Student: The target is PhnG, a phosphonate C-P lyase system protein from Betaproteobacteria.

Target sequence: MNDSSPDIELERRRWLAQLARAPRATLECALEAVCDGMPLPAFDWLRAPQTGLAMVRGRIGGTGDPFNVGETTVTRAVLRLKSRDGVGLVGVAYQLGRDKRRAELAALADAMLQSPRWRDAVRERLLAPLARTLDEARRERTESTASTRVDFYTMVRGE

Starting minibinder: GELGVRFDLRDELKSMTPIEKEAMRITLIEGIKALGVDDFSVDTTDPDEIIIRLNIIYQEVRRQQ

Tutor: Every structure and every change in binding here is a computed prediction, with no measurement to confirm it.

Student: What comes of changing the binder's R to M at position 6, F to R at position 7 and A to L at position 34?

Tutor: Predicted binding is about the same, so the starting design remains the incumbent, our best so far. In a shifted pose, binder position 7 gives up its packing on the target's G52 and V74. However, M6 settles against target T51 and G52, and L34 reaches target R21, so gains may offset losses.

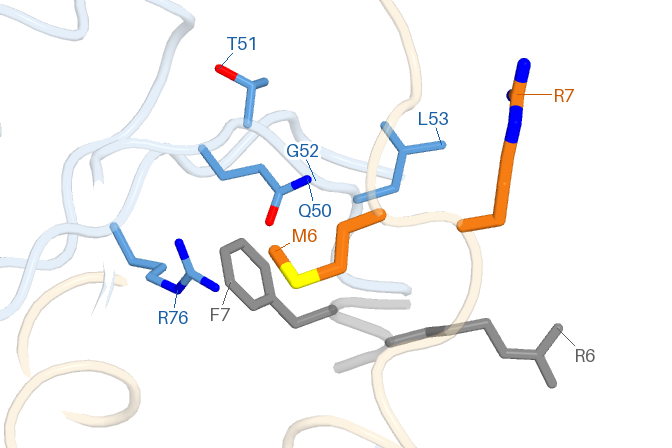
R to M at position 6 and F to R at position 7 near target T51, G52 and L53, with old side chains gray (overlaid on the new pose), new ones orange and target residues blue. Each close-up shows one of several predicted models, with close polar atoms joined by dashes; the text goes by what most predictions agree on, which may be fewer bonds.

Student: And V to A at position 37?

Tutor: The model finds it about as likely to bind, and the incumbent stays. The pose moves, but neither side chain makes a lasting target contact from this loop.

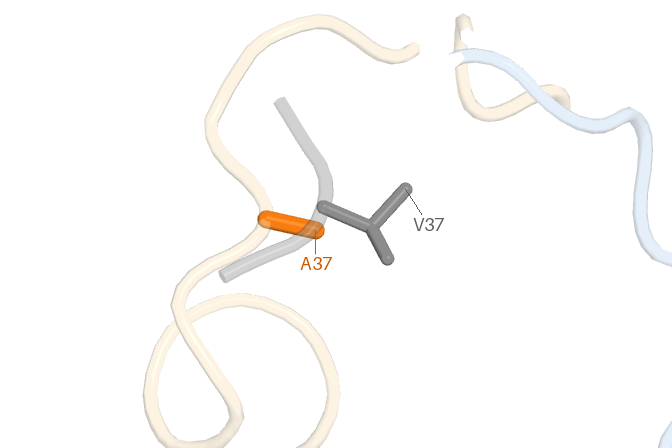
V to A at position 37, with no target residue near enough to draw.

Student: How about V to I at position 5, A to I at position 23 and K to L at position 33?

Tutor: Predicted binding is weaker, and the swaps are dropped. The variant cannot be placed reliably, leaving only the old contacts as clues. Binder A23, in the second helix, rests against target Y94, whereas V5 and K33 only graze the target. A bulkier isoleucine might crowd Y94, but that swap is not tested alone.

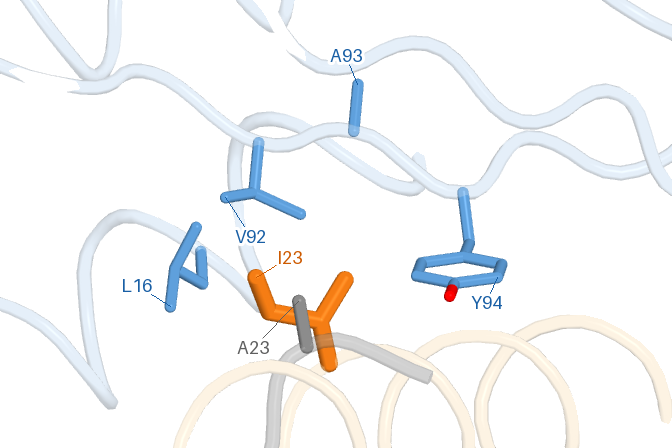
A to I at position 23, near target L16, V92 and Y94.

Student: What about L to V at position 3, F to T at position 7 and D to P at position 8?

Tutor: There is little change in predicted binding, so the incumbent holds. As the binder shifts, position 3 leaves target R57 and position 7 leaves target G52 and V74, while T7 and P8 merely brush target L53. That suggests this stretch contributes little in the starting design.

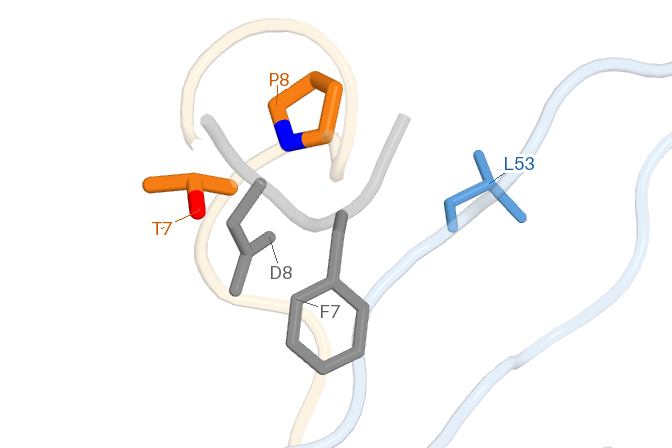
F to T at position 7 and D to P at position 8 by target L53, with the old binder overlaid on the new pose.

Student: Does L to Y at position 3 matter?

Tutor: Not appreciably for predicted binding, and leucine stays. It lies against target R57, whereas tyrosine finds no steady partner. The altered pose brings binder L35 onto target F152, which may compensate.

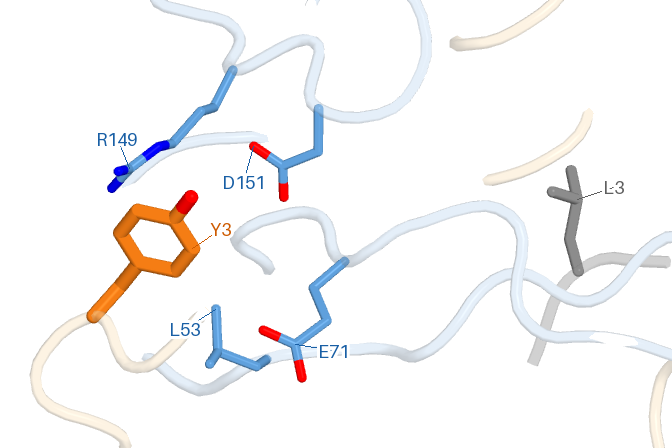
L to Y at position 3, with target L53, E71, R149 and D151 and the old binder overlaid on the new pose.

Student: And F to V at position 7, alone?

Tutor: It is a tie in predicted binding, so F7 remains. The smaller valine loses the ring's contacts with target G52 and V74 and only skims A54 and M55. The binder also moves, bringing its R6 near the like charge of target R57. These contacts don't explain why there is no cost.

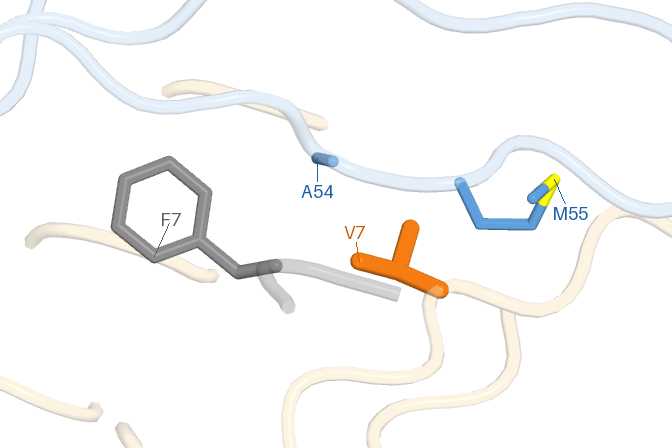
F to V at position 7 by target A54 and M55, with the old binder overlaid on the new pose.

Student: What does G to P at position 1 do?

Tutor: Predicted binding hardly moves, and the swap is not kept. Glycine only grazes target R57 and I60, so there is probably little to lose when proline makes no steady contact. Elsewhere, a shift puts binder I57 against target I60.

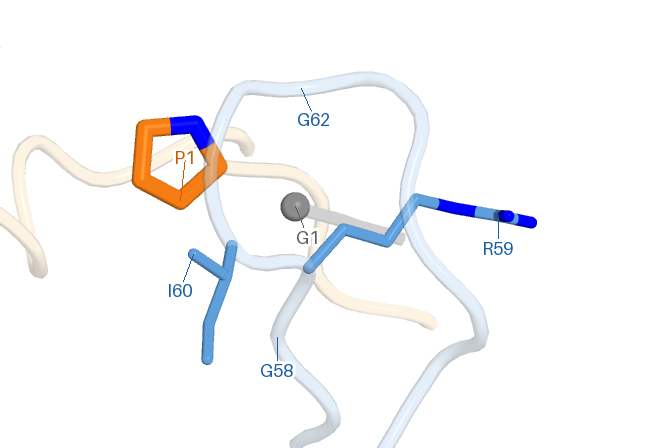
G to P at position 1, near target R59 and I60.

Student: Suppose we take L to R at position 3, E to I at position 20 and K to R at position 33?

Tutor: That variant is less likely to bind, by the model, and is set aside. It has no dependable pose. In the incumbent, binder E20 forms a salt bridge with target R47 and lies against V78 and V92. Isoleucine cannot pair with a charge, but any of the swaps, or their combination, could be responsible.

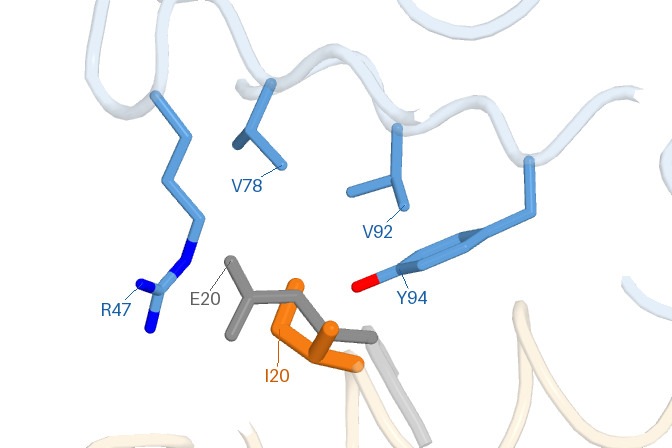
E to I at position 20 among target R47, V78, V92 and Y94, with the variant overlaid on the earlier pose.

Student: How does I to K at position 19 fare?

Tutor: It weakens predicted binding, so I19 stays. The isoleucine nestles against target R12, and the lysine variant gets no trustworthy placement. Arginine's hydrocarbon stem can accommodate a nonpolar neighbor, but its tip is positive. Lysine plausibly trades that packing for repulsion.

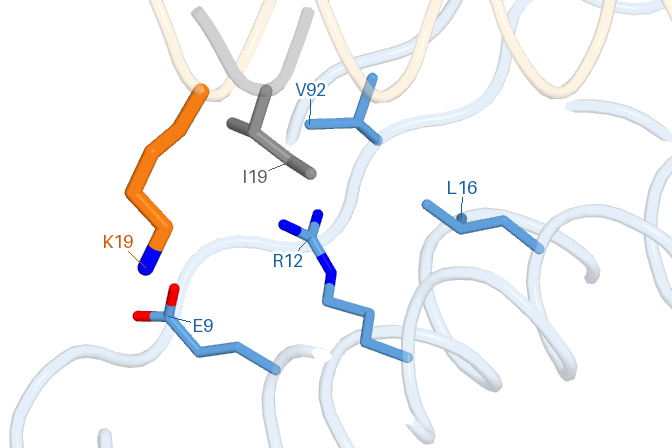
I to K at position 19, near target E9, R12, L16 and V92.

Student: And R to Q at position 53?

Tutor: Predicted binding is stronger, and this variant becomes the incumbent. Binder R53, in the third helix, sits close to target R59, positive against positive. Neutral glutamine packs against that arginine instead. The pose also adjusts, giving binder D43 a salt bridge to target R59 and binder I52 a backbone hydrogen bond with target R57. Relief of repulsion is a likely cause.

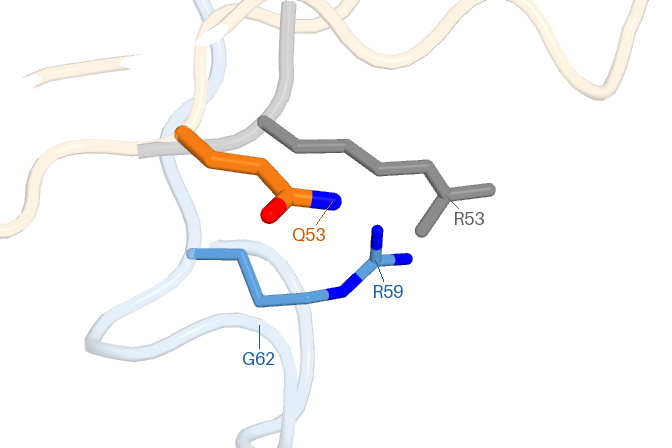
R to Q at position 53, beside target R59 and G62.

Student: What happens with G to V at position 4, N to L at position 55 and Q to I at position 59?

Tutor: By the model, this variant is far more likely to bind, and all three swaps join Q53 in the incumbent. The old residues make little or no contact. Now V4 lies against target G52 and L53, L55 against target V56, and I59 against target G70 and E71.

The binder repositions, so that its V5 makes a backbone hydrogen bond with target L53, and its R6 and F7 pack there too. It loses the salt bridges from D43 to target R59 and from E49 to target R57, along with I52's backbone bond. Added nonpolar packing along the target's strands probably outweighs those losses, though no single swap can take the credit.

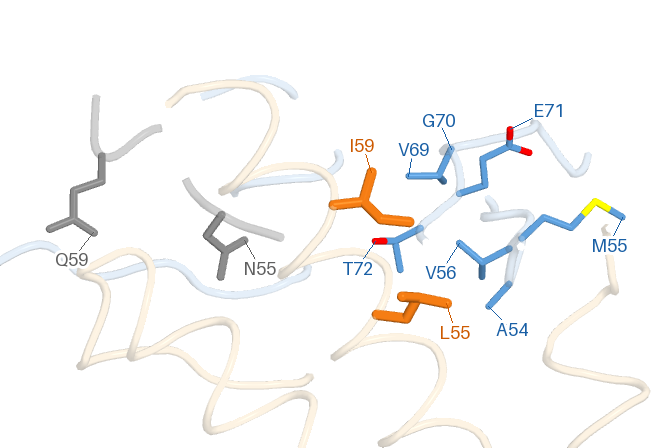
N to L at position 55 and Q to I at position 59 by target V56, G70 and E71, with the old binder overlaid on the new pose.

Student: What about I to L at position 57?

Tutor: Predicted binding is level with the incumbent's, and I57 is retained. Both isomers rest on target F152 and M155, a nonpolar patch that seems to accept either shape.

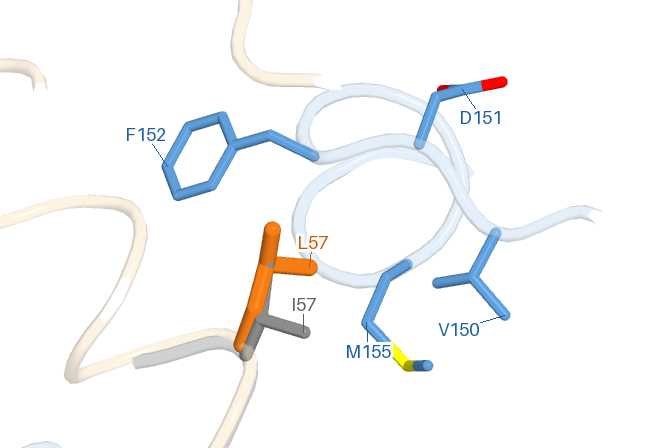
I to L at position 57, next to target F152 and M155.

Student: And F to L at position 7?

Tutor: The model sees no real difference in binding, so the incumbent stands. Binder F7 now lies along target G52, L53 and A54, with backbone hydrogen bonds to L53 and M55. Leucine only brushes M55, and binder V4 loses its packing and V5 its backbone bond. A new salt bridge from binder E2 to target R57 may make up part of that.

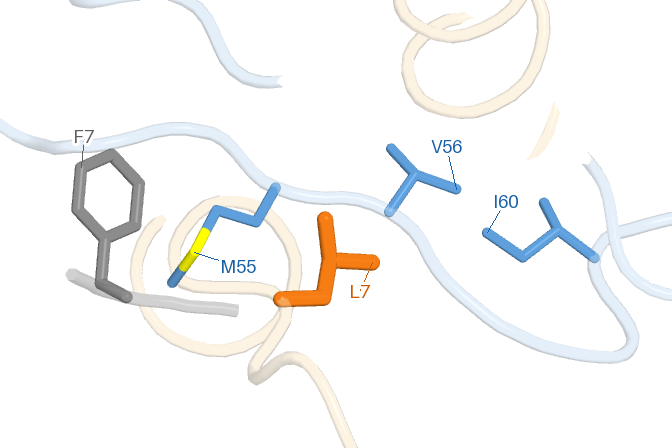
F to L at position 7 near target M55, V56 and I60, with the old binder overlaid on the new pose.

Student: Does E to D at position 22 change things?

Tutor: It leaves predicted binding much as it is, and E22 stays. The shorter aspartate stops packing against target R13 but keeps the salt bridge, suggesting that glutamate's extra length is dispensable.

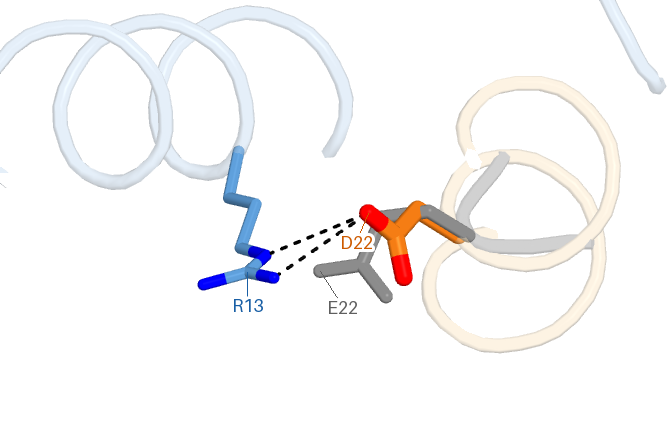
E to D at position 22, beside target R13.

Student: How about M to Y at position 16, I to N at position 26 and L to V at position 55?

Tutor: Predicted binding is far weaker, and none is carried forward. No reliable pose emerges. In the incumbent, M16 leans on target Y94, I26 on target R13, L16 and A17, and L55 on target V56. Polar asparagine may suit that largely nonpolar helix surface poorly, tyrosine may be too bulky, and valine may fall short. Their effects cannot be separated here.

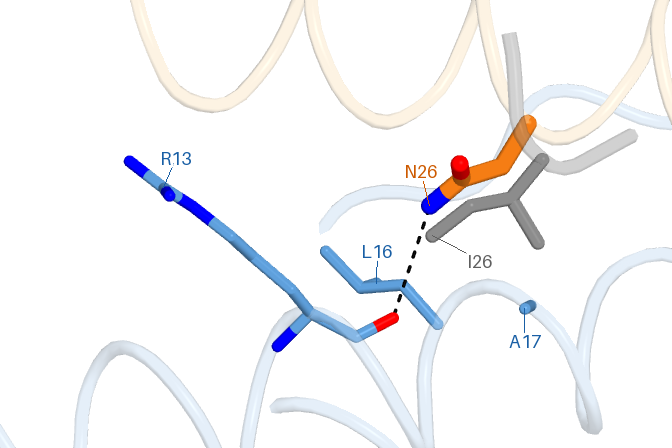
I to N at position 26, by target R13, L16 and A17.

Student: What of R to E at position 6, R to Y at position 10 and S to M at position 41?

Tutor: The variant is about as likely to bind, by the model, and is not adopted. Binder position 6 exchanges a salt bridge with target E71 for one with K100, and hydrogen bonds to target T51. Position 10 moves its hydrogen bond from the backbone of target R57 to that of M55. M41 loses serine's bonds to target R149, V150 and F152. The rearrangement appears to balance out.

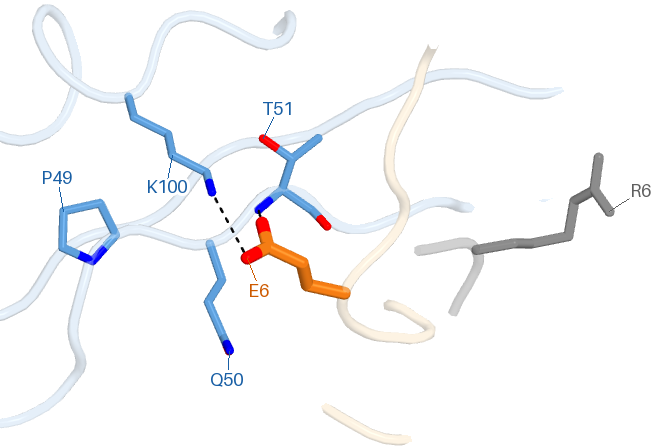
R to E at position 6 near target Q50, T51 and K100, with the old binder overlaid on the new pose.

Student: And E to K at position 20?

Tutor: Predicted binding is essentially unchanged, and the incumbent keeps E20. Lysine still packs against target Y94 but loses the hydrogen bond to it and the salt bridge to target R47. The contacts don't explain this tolerance, but it cautions against blaming the lost salt bridge for the earlier result with isoleucine here.

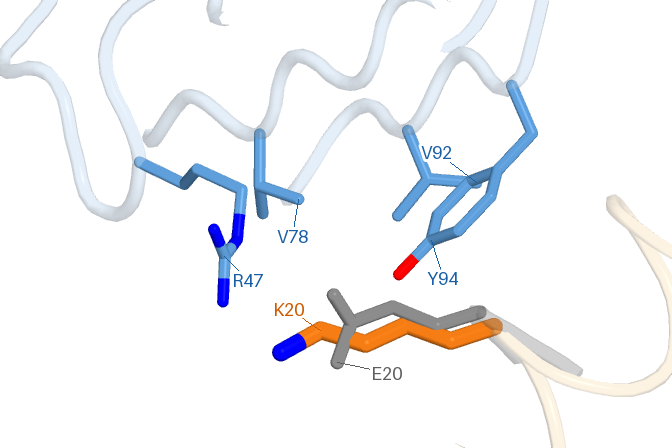
E to K at position 20, among target R47, V78, V92 and Y94.

Student: What follows from R to T at position 63?

Tutor: Neither stronger nor weaker predicted binding, so R63 remains. Arginine only skims target V69 and G70, and threonine has no steady contact, so the position looks peripheral.

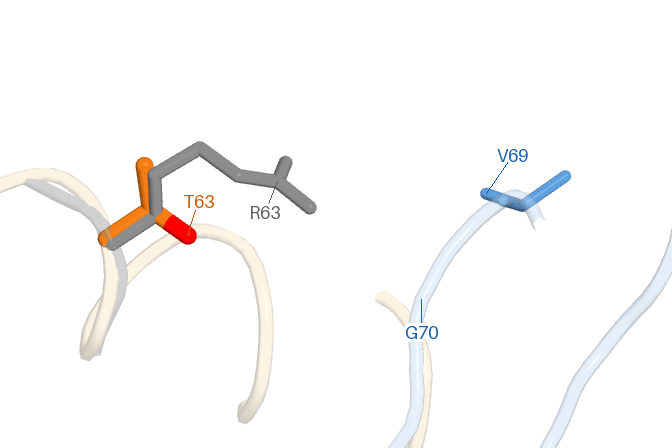
R to T at position 63, near target V69 and G70.

Student: And E to L at position 30, G to I at position 31 and D to Y at position 39?

Tutor: The model makes this variant far less likely to bind, and the incumbent stays. L30 still touches target A17 and R21 but cannot keep glutamate's salt bridge to R21. Y39 loses aspartate's salt bridge to target R149 and its backbone bond with V150. Binder I31 and L28 gain packing on target L96, while binder M24 and T27 lose theirs on target V74 and Q95, respectively. The lost charge pairs are a plausible cause, though bulk at position 31 could also disturb the helix's fit.

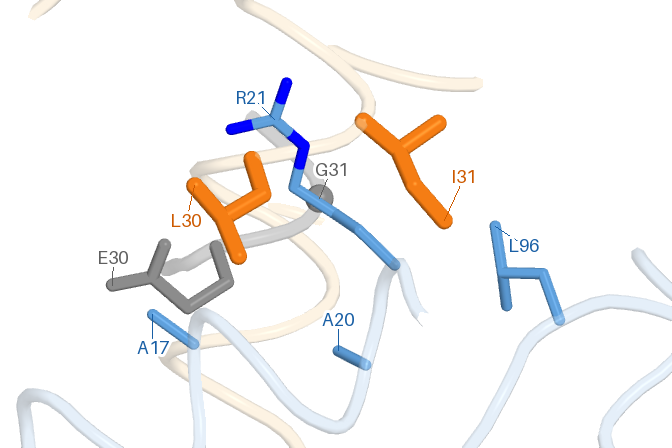
E to L at position 30 and G to I at position 31, near target A17, A20, R21 and L96.

Student: Which design is best overall?

Tutor: The incumbent carrying G to V at position 4, R to Q at position 53, N to L at position 55 and Q to I at position 59. Its predicted binding is far stronger than the starting design's, and its interface is modelled with confidence.

Final sequence: GELVVRFDLRDELKSMTPIEKEAMRITLIEGIKALGVDDFSVDTTDPDEIIIQLLIIYIEVRRQQ

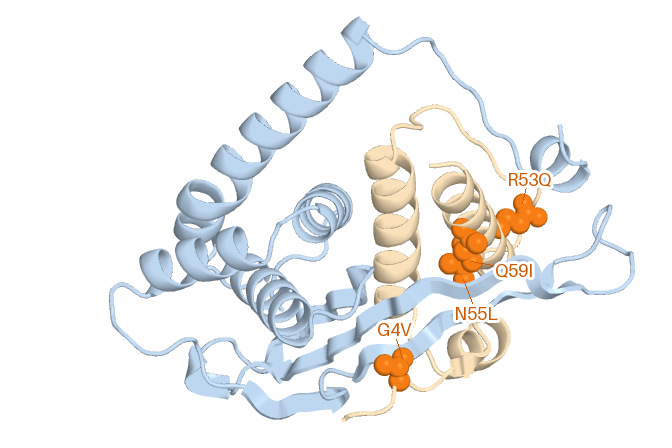
The whole final complex, with the target pale blue, the binder pale orange and side chains that differ from the start as orange spheres.

Student: So what does this target want from a binder?

Tutor: The predictions favor nonpolar side chains along the target's strands, supplied as a group by binder V4, L55 and I59. They also favor neutral glutamine over arginine at position 53, which ends up against target F152, a residue that binder I56 and I57 also cover.

In the binder's second helix, I19 and I26 pack against the target helix bearing R12, R13 and L16, while M24 and T27 meet target Y94. Acidic residues at binder positions 22, 30 and 39 pair with target R13, R21 and R149, though none is shown to be essential alone. Positions 7, 20 and 63 tolerate the single swaps tried, and position 57 accepts either isoleucine or leucine.

The predictions argue against positive charge at positions 19 and 53, against disturbing the packing at 16, 26 and 55 together, and against replacing the acids at 30 and 39 while enlarging 31. On the whole, they favor adding nonpolar contact where the binder makes little, while preserving its existing fit to the target's arginines.